The target is a Rieske domain-containing protein from Alphaproteobacteria, possibly a single domain of it, with the sequence: MNTDAASYIPLLPLADMPDGSVLAVEAAGRSIMLCHFEGRIHALDNMCSHAQEPLACGRMRLGWIACPAHGARFDLETGEALTGPASDPIATYAVRVVDGMIEVAI

The starting design is a helical minibinder of 78 residues: MKEEKYEYYSKRVDELLKEAYETMAAAAFLPEAARGRKFFKRLLKEIKKAKTVEELEEIVDDLEANIAFDKALIEEAQ

Here is the predicted structure of the unmutated complex.
Amino acid sequence: MNTDAASYIPLLPLADMPDGSVLAVEAAGRSIMLCHFEGRIHALDNMCSHAQEPLACGRMRLGWIACPAHGARFDLETGEALTGPASDPIATYAVRVVDGMIEVAI
Amino acid sequence: MKEEKYEYYSKRVDELLKEAYETMAAAAFLPEAARGRKFFKRLLKEIKKAKTVEELEEIVDDLEANIAFDKALIEEAQ
């Protein structure tokens, strides 16, 4: 069975990620960025597609995360680059909250 | 002091808004430009509520990034 939508990995309690927070976690051998924005948890690759820099130290505003290296902004919902210098999207992952735990499908 | 900086950045935001509208119009025929318009709509909401120099500085950075994105799309299409 693949690790699709039916194979969620528990990561951490929702209470540990207040709204507005960004956190890097390791899951299934990948560095995943979790973003809590306006009541929703988003999960994306923790790596800028342009600079190969971690994104979790970047600034989250208005539904995007800005890479700390050169300021490329990625849409939290789609992973698409909204500004340069990045042009390629980053991967997104399905997220759910079950019994107060954030879980991600990788 | 802060009031003078505020006026400076407020004027800069006005200038960049004019440029952003122009570059968005020039890129409007490109499907990829929809992402920039989505980003810009979010900026307009922030501009309406901005009250501090620090908030305006952030908005300037975002507007510059929006403009650069649309210009790059136009160049790639030529």

The site on the target combines strand residues (Arg59, Arg61, Trp64, Arg73 and Asp75) with loop residues (Leu62, Gly63 and the stretch from Glu80 to Pro85). All structures and binding outcomes here are computed from predicted interfaces, not measured. Each variant is made from the best design so far, and every changed residue belongs to the binder.

## Variant 1: positions 39 and 69

After Phe39 to Val and Phe69 to Trp, the binder is predicted to hold the target more tightly than the starting design does. The starting design cannot be placed reliably on the target, but the variant can. Val39, in helix 2, rests against the target's Leu82, while Trp69, in helix 3, lies over its Gly84 and Pro85. A compact hydrophobic group suits a leucine neighbour, and a broad indole can cover the backbone that glycine leaves exposed. Either change could account for the gain, and both are carried forward.

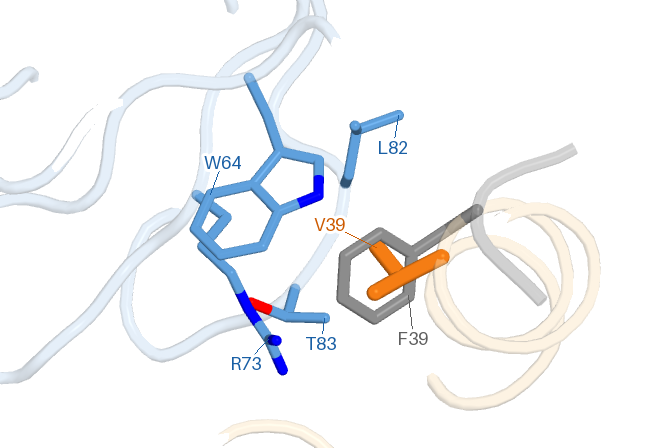
Phe39 to Val, with the old side chain in gray, the new one in orange and the target's Trp64, Arg73, Leu82 and Thr83 in blue. In every panel, a dashed line is a polar contact in that particular model; a bond that most other predictions lack is treated as absent in the text.

## Variant 2: positions 35 and 42

Should Arg35 to Lys and Arg42 to Val be made, predicted recognition of the target deteriorates sharply, and no convincing complex remains. Arg35 had touched the target's Glu80 and Leu82 and hydrogen-bonded to its Ala81 backbone. Arg42 had bonded to the backbone of the target's Leu62 and Gly63 and formed a salt bridge with its Asp75. Valine can make none of these polar interactions, a plausible cause of the loss, though the lysine may share in it. Neither change is kept.

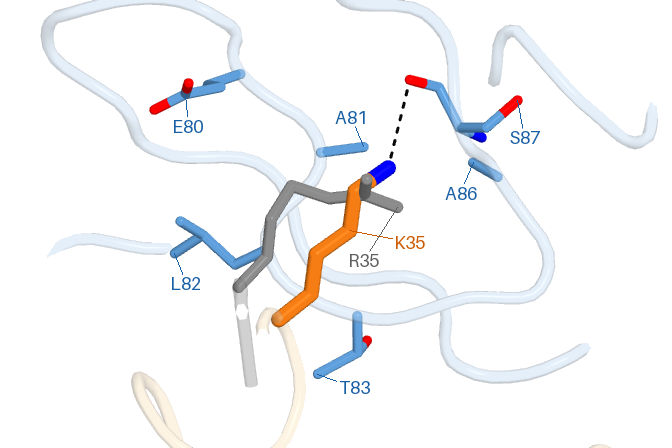
Arg35 to Lys, beside the target's Glu80, Ala81 and Leu82.

## Variant 3: positions 61 and 66

Asp61 to Glu with Asn66 to Ser, against the best design so far: stronger predicted binding. Asp61 only grazed the target's Arg59, whereas glutamate, a methylene longer, lies along it and forms a salt bridge. Ser66 preserves the hydrogen bond to the target's Arg73 with less bulk. Elsewhere, the binder's Leu43 meets the target's Trp64, and the binder's Glu58 and Asp62 gain backbone hydrogen bonds to the target's Arg59 and Arg73, respectively. The longer reach at 61 is an attractive explanation, but its share is not isolated. Both changes are adopted.

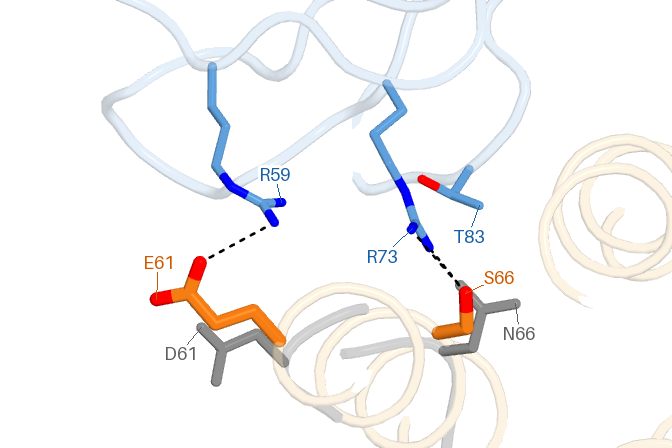
Asn66 to Ser and Asp61 to Glu, with the target's Arg59, Arg73 and Thr83.

## Variant 4: positions 38, 43 and 61

After Lys38 to His, Leu43 to Ala and Glu61 to His, the binder is expected to hold on far more loosely than the best design so far, and its placement becomes uncertain. Lys38 and Glu61 had formed salt bridges with the target's Glu80 and Arg59, and Leu43 had nestled against its Leu62 and Trp64. Histidine is mostly neutral and alanine is short, so the variant probably sacrifices charge pairing and hydrophobic contact together. It is set aside.

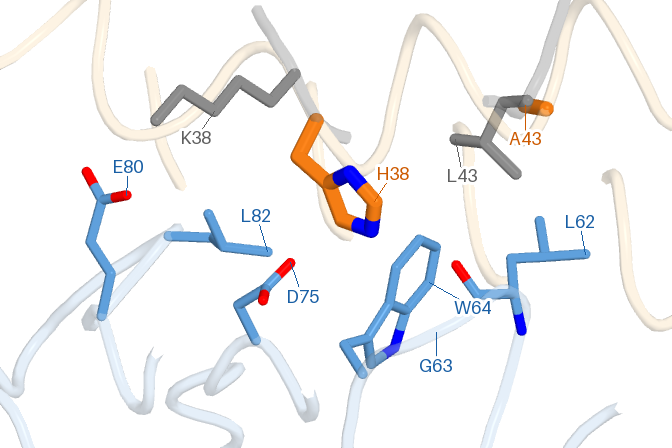
Lys38 to His and Leu43 to Ala, laid onto the earlier design's pose, near the target's Leu62, Trp64, Glu80 and Leu82.

## Variant 5: positions 5, 32 and 69

If Lys5 to Leu, Glu32 to Ser and Trp69 to Phe are made, modelled recognition falls steeply, with no dependable binding mode. Lys5 and Glu32 had no lasting contact with the target, while Trp69 covered its Thr83, Gly84 and Pro85. Suspicion therefore falls on the smaller ring at 69, although indirect effects of the other changes cannot be excluded. All three are discarded.

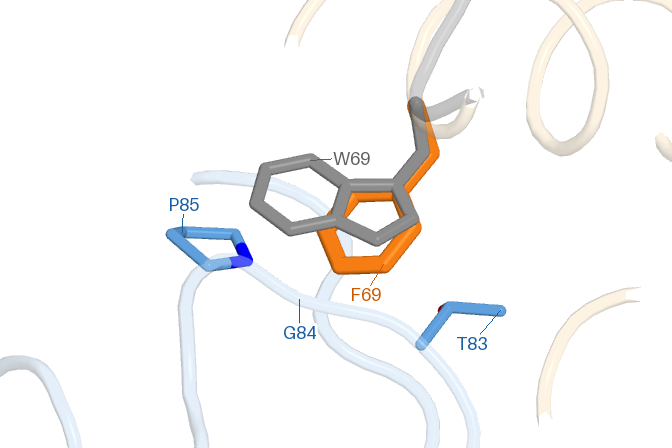
Trp69 to Phe, superimposed on the earlier design's pose, with the target's Thr83, Gly84 and Pro85.

## Variant 6: positions 35 and 39

Arg35 to Asn with Val39 to Trp, compared with the best design so far: much weaker predicted binding, and no well-defined complex. Val39 had fitted against the target's Trp64 and Leu82, where an indole may simply be too large. Replacing Arg35 also puts its bond to the target's Ala81 backbone at risk, so the cause remains open. The variant is dropped.

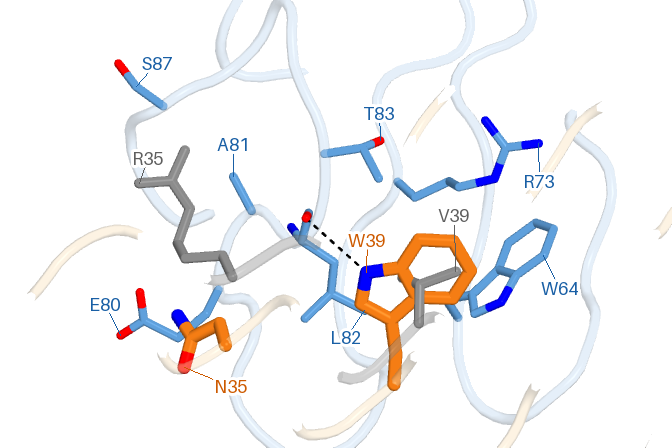
Val39 to Trp and Arg35 to Asn, among the target's Trp64, Glu80, Ala81 and Leu82.

## Variant 7: position 38

After Lys38 to His alone, the computed hold on the target is looser than that of the best design so far. Lysine had paired its charge with the target's Glu80 and leaned on its Leu82; the shorter histidine maintains neither contact. The loss is milder than in variant 4, suggesting that the changes at 43 or 61 added to the damage there. Lys38 stays.

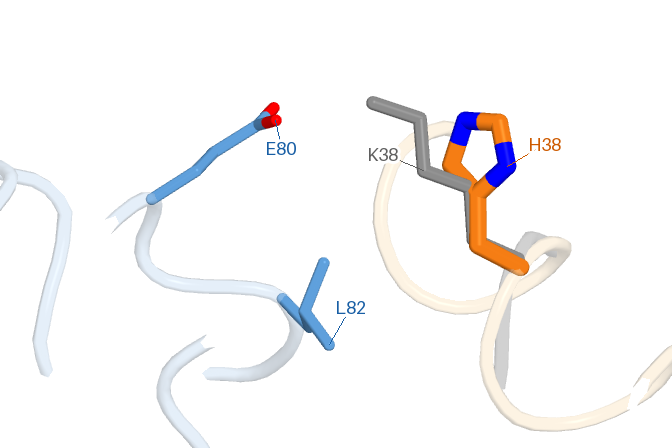
Lys38 to His, opposite the target's Glu80 and Leu82.

## Variant 8: positions 61 and 62

Should Glu61 to Pro and Asp62 to Gln be made, recognition is predicted to worsen greatly, leaving the binder without a credible position. Glu61 had paired with the target's Arg59, and Asp62 with its Arg59 and Arg61 while also touching its Trp64. The changes remove negative charge from opposite a basic patch, and proline may additionally distort helix 3. Neither is retained.

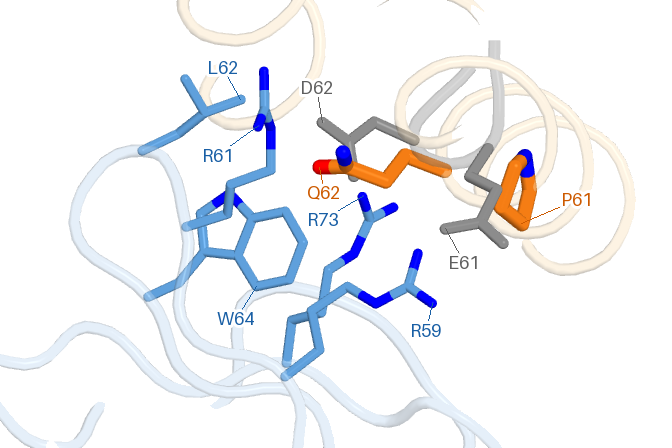
Asp62 to Gln and Glu61 to Pro, facing the target's Arg59, Arg61, Trp64 and Arg73.

## Variant 9: position 58

Glu58 to Asn, against the best design so far: weaker modelled binding. Glutamate had formed salt bridges with the target's Arg59 and Arg61. The neutral amide still hydrogen-bonds to the former and touches the latter, but the ion pairs are gone. The binder's Glu46 takes up a salt bridge with the target's Arg61, while the binder's Asp62 loses its backbone bond to the target's Arg73. The compensation appears insufficient here, and the change is not taken up.

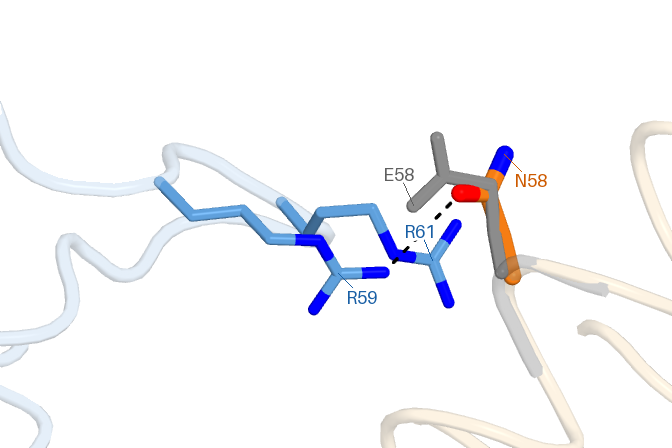
Glu58 to Asn, with the target's Arg59 and Arg61.

## Variant 10: positions 35, 46 and 61

After Arg35 to His, Glu46 to Asp and Glu61 to Asp, the binder is predicted to grip far more loosely, and it no longer docks convincingly. Each change shortens a side chain that reached the target: Arg35 to the loop around its Ala81, Glu46 to its Leu62, and Glu61 to its Arg59. Aspartate at 61 had scarcely reached that arginine before variant 3, so lost length may matter even where charge is preserved. The effects cannot be separated, and none of the changes is kept.

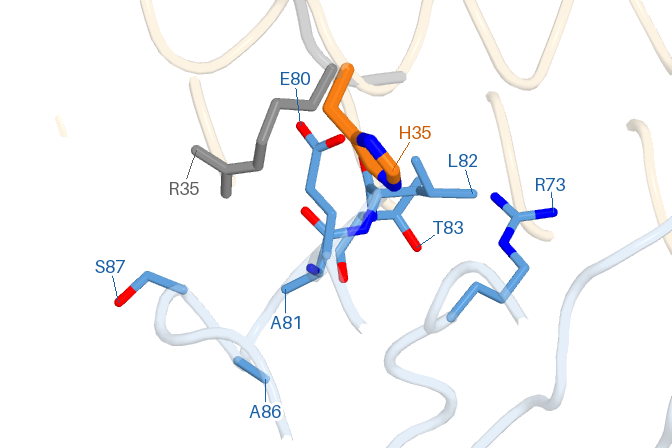
Arg35 to His, laid onto the earlier design's pose, near the target's Glu80, Ala81 and Leu82.

## Variant 11: position 35

If Arg35 to Ser is made, predicted recognition improves. Serine gives up contact with the target's Glu80, but still touches its Leu82 and now hydrogen-bonds to the backbone of Leu82 as well as Ala81. A small hydroxyl side chain seems to match this loop's backbone better than a long, flexible cation. The earlier replacements at 35 all came with other changes, so they never established a need for arginine. Ser35 is carried forward.

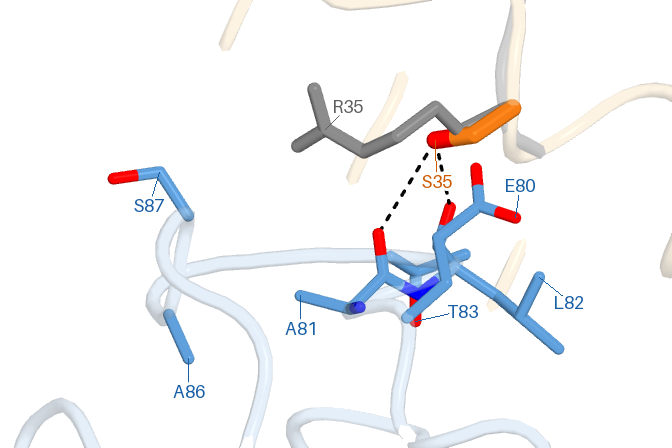
Arg35 to Ser, beside the target's Glu80, Ala81, Leu82 and Thr83.

## Variant 12: positions 5, 35 and 58

Lys5 to Asp, Ser35 to Arg and Glu58 to Asn, relative to the best design so far: much weaker computed binding. Position 5 makes no persistent contact in either form. Arg35 forfeits the hydrogen bond to the target's Leu82 backbone, and Asn58 the salt bridge to its Arg59, although the binder's Glu46 again pairs with the target's Arg61. Arg35 and Asn58 were each the poorer option when compared singly, so both may contribute. The variant is rejected.

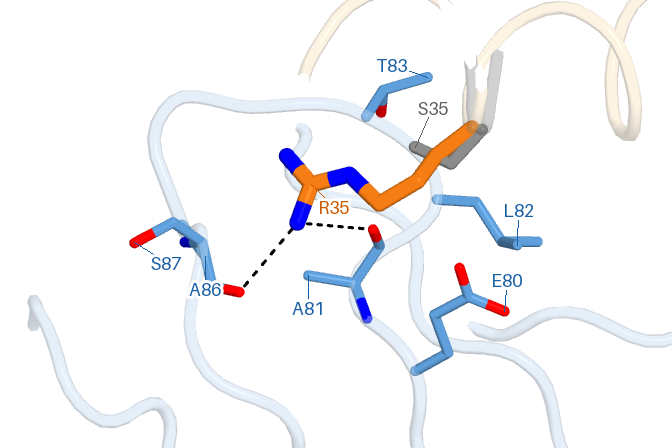
Ser35 to Arg, with the target's Glu80, Ala81 and Leu82.

## Variant 13: positions 38, 42 and 69

After Lys38 to Ile, Arg42 to Ile and Trp69 to Leu, the binder is expected to hold on more loosely than the best design so far. Nonpolar contact largely survives, with Ile38 on the target's Leu82 and Ile42 on its Leu62 and Trp64, though Leu69 falls short of its Pro85. Gone are the salt bridges to the target's Glu80 and Asp75 and the bonds to its Leu62 and Gly63 backbone. The binder's Ser35 and Gly36 also lose hydrogen bonds to the target's Ala81 and Leu82, respectively. Hydrophobic contact alone seems a poor substitute, and the changes are discarded.

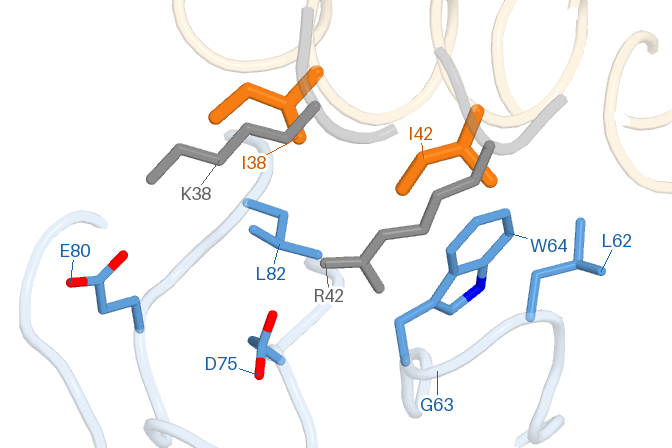
Arg42 to Ile and Lys38 to Ile, among the target's Leu62, Trp64, Asp75, Glu80 and Leu82.

## Variant 14: position 66

Should Ser66 to Met be made, modelled recognition deteriorates severely. Methionine loses the hydrogen bond to the target's Arg73 and finds no stable partner. The binder's Asp62 trades its salt bridge with the target's Arg59 for one with Arg73, and the binder's Glu58 and Glu61 also lose contacts with Arg59. The larger side chain apparently disturbs how helix 3 sits across the arginines. Ser66 remains.

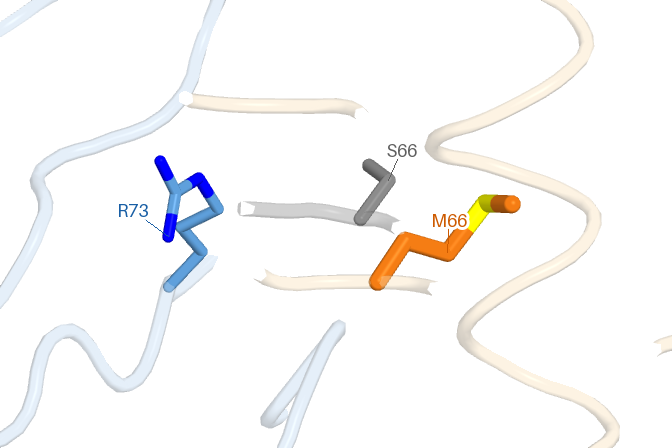
Ser66 to Met, next to the target's Arg73.

## Variant 15: positions 5, 55 and 58

Lys5 to Asp, Glu55 to Gln and Glu58 to Asn, against the best design so far: stronger predicted binding. As before, Asn58 hydrogen-bonds to the target's Arg59 without a salt bridge, and the binder's Glu46 pairs with the target's Arg61. Positions 5 and 55 have no sustained contact before or after. The contacts do not explain the gain, particularly since Asn58 alone was unfavorable in variant 9. All three changes are carried forward as a set.

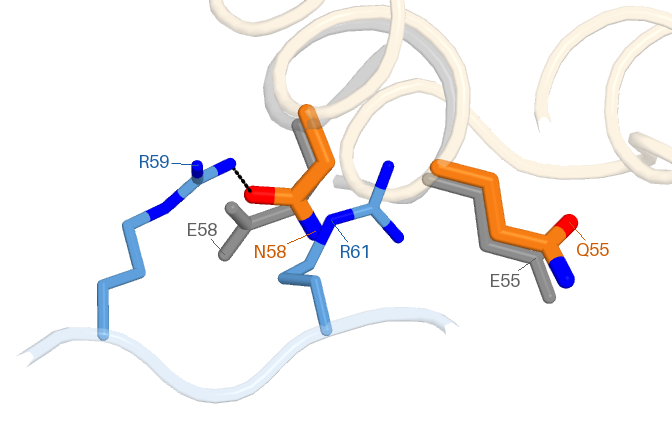
Glu58 to Asn and Glu55 to Gln, with the target's Arg59 and Arg61.

## Variant 16: positions 23, 37 and 70

After Thr23 to Ser, Arg37 to Val and Asp70 to Tyr, the binder is predicted to hold on about as tightly as the best design so far. None of these positions consistently engages the target, which may explain the tolerance. The binder's Val39 gains contact with the target's Thr83, while the binder's Trp69 slips off the target's Pro85. The changes are not adopted.

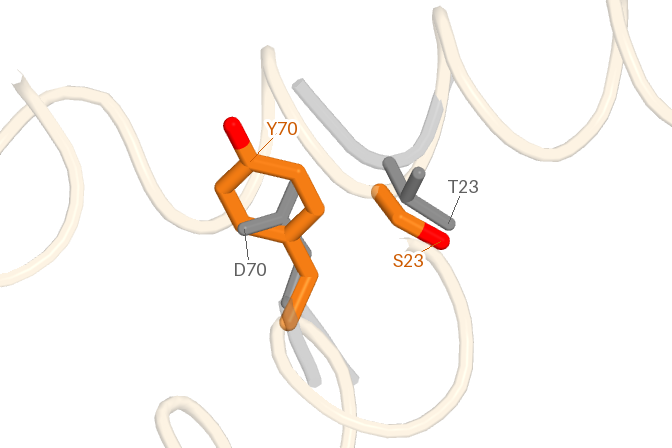
Thr23 to Ser and Asp70 to Tyr, with no target residue near enough to be drawn.

## Variant 17: position 66

If Ser66 to Arg is made, computed recognition declines drastically, and no trustworthy complex emerges. The hydroxyl that bonded to the target's Arg73 gives way to a long cation, which that arginine may repel. Since neutral methionine also fared badly, bulk is the likelier common problem. Serine is retained.

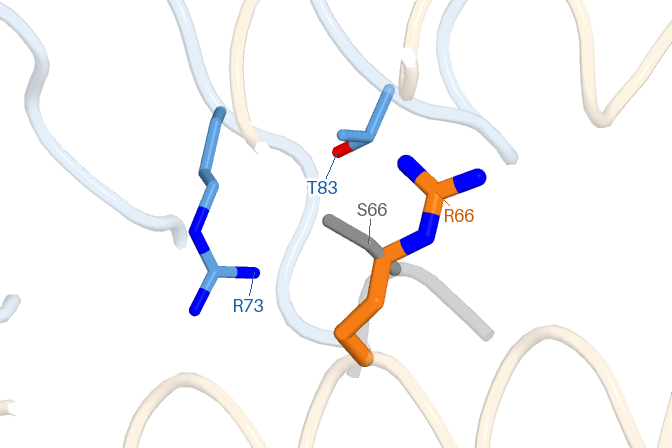
Ser66 to Arg, near the target's Arg73 and Thr83.

## Variant 18: positions 1, 35 and 45

Met1 to Gln, Ser35 to Arg and Lys45 to Glu, compared with the best design so far: much weaker predicted binding. Positions 1 and 45 have no regular partner on the target. Arg35 again lacks the bond to the target's Leu82 backbone, and the binder's Asp62 loses its backbone bond to the target's Arg73. This agrees with variant 11, though the other changes may deepen the loss. None is kept.

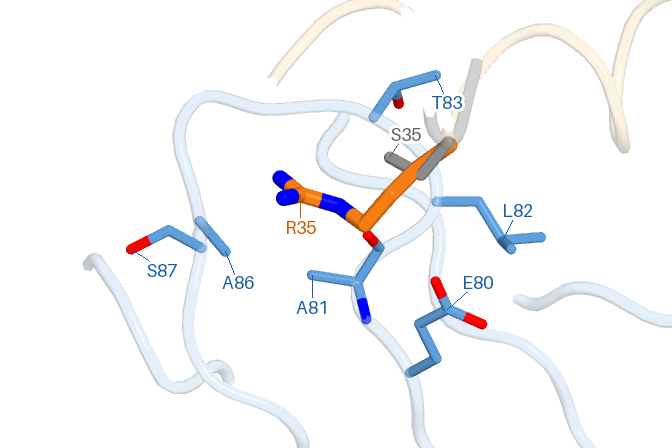
Ser35 to Arg, alongside the target's Glu80, Ala81, Leu82 and Thr83.

## The final design and its interface

The best design overall is variant 15, which has a confidently modelled interface and is predicted to bind far better than the start: MKEEDYEYYSKRVDELLKEAYETMAAAAFLPEAASGRKVFKRLLKEIKKAKTVEQLENIVEDLEASIAWDKALIEEAQ

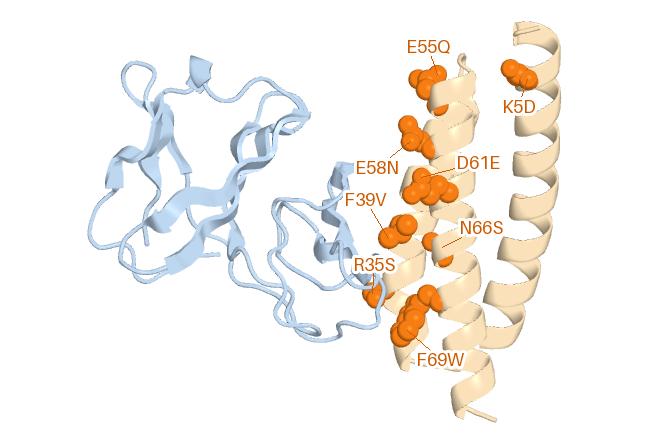
The whole final complex, with the target in pale blue, the binder in pale orange and the side chains that differ from the start as orange spheres.

On helix 2 of the binder, the predictions favor small residues against the target's Ala81 and Leu82: Ser35 and Gly36 for hydrogen bonds to the backbone, and a compact Val39 that also meets the target's Trp64. They favor long cations at 38 and 42, with lysine reaching the target's Glu80 and arginine its Asp75 and the backbone of its Leu62 and Gly63. The binder's Leu43 adds hydrophobic contact with the target's Leu62 and Trp64.

Opposite the target's Arg59 and Arg61, the preferred surface is acidic, formed by Glu61 and Asp62 on helix 3 with Glu46 from helix 2. The binder's Asn58 is favored only in company with Asp5 and Gln55. Position 66 is best served by a small hydrogen-bonding partner for the target's Arg73, and position 69 by a broad aromatic ring over its Thr83, Gly84 and Pro85.

The predictions argue most directly against long side chains at binder position 66, histidine at 38 and arginine in place of Ser35. With less certainty, because the changes came in groups, they also discourage bulk at 39, smaller side chains at 43 and 69, aliphatic replacements for Arg42, and removal of the negative charges at 61 and 62.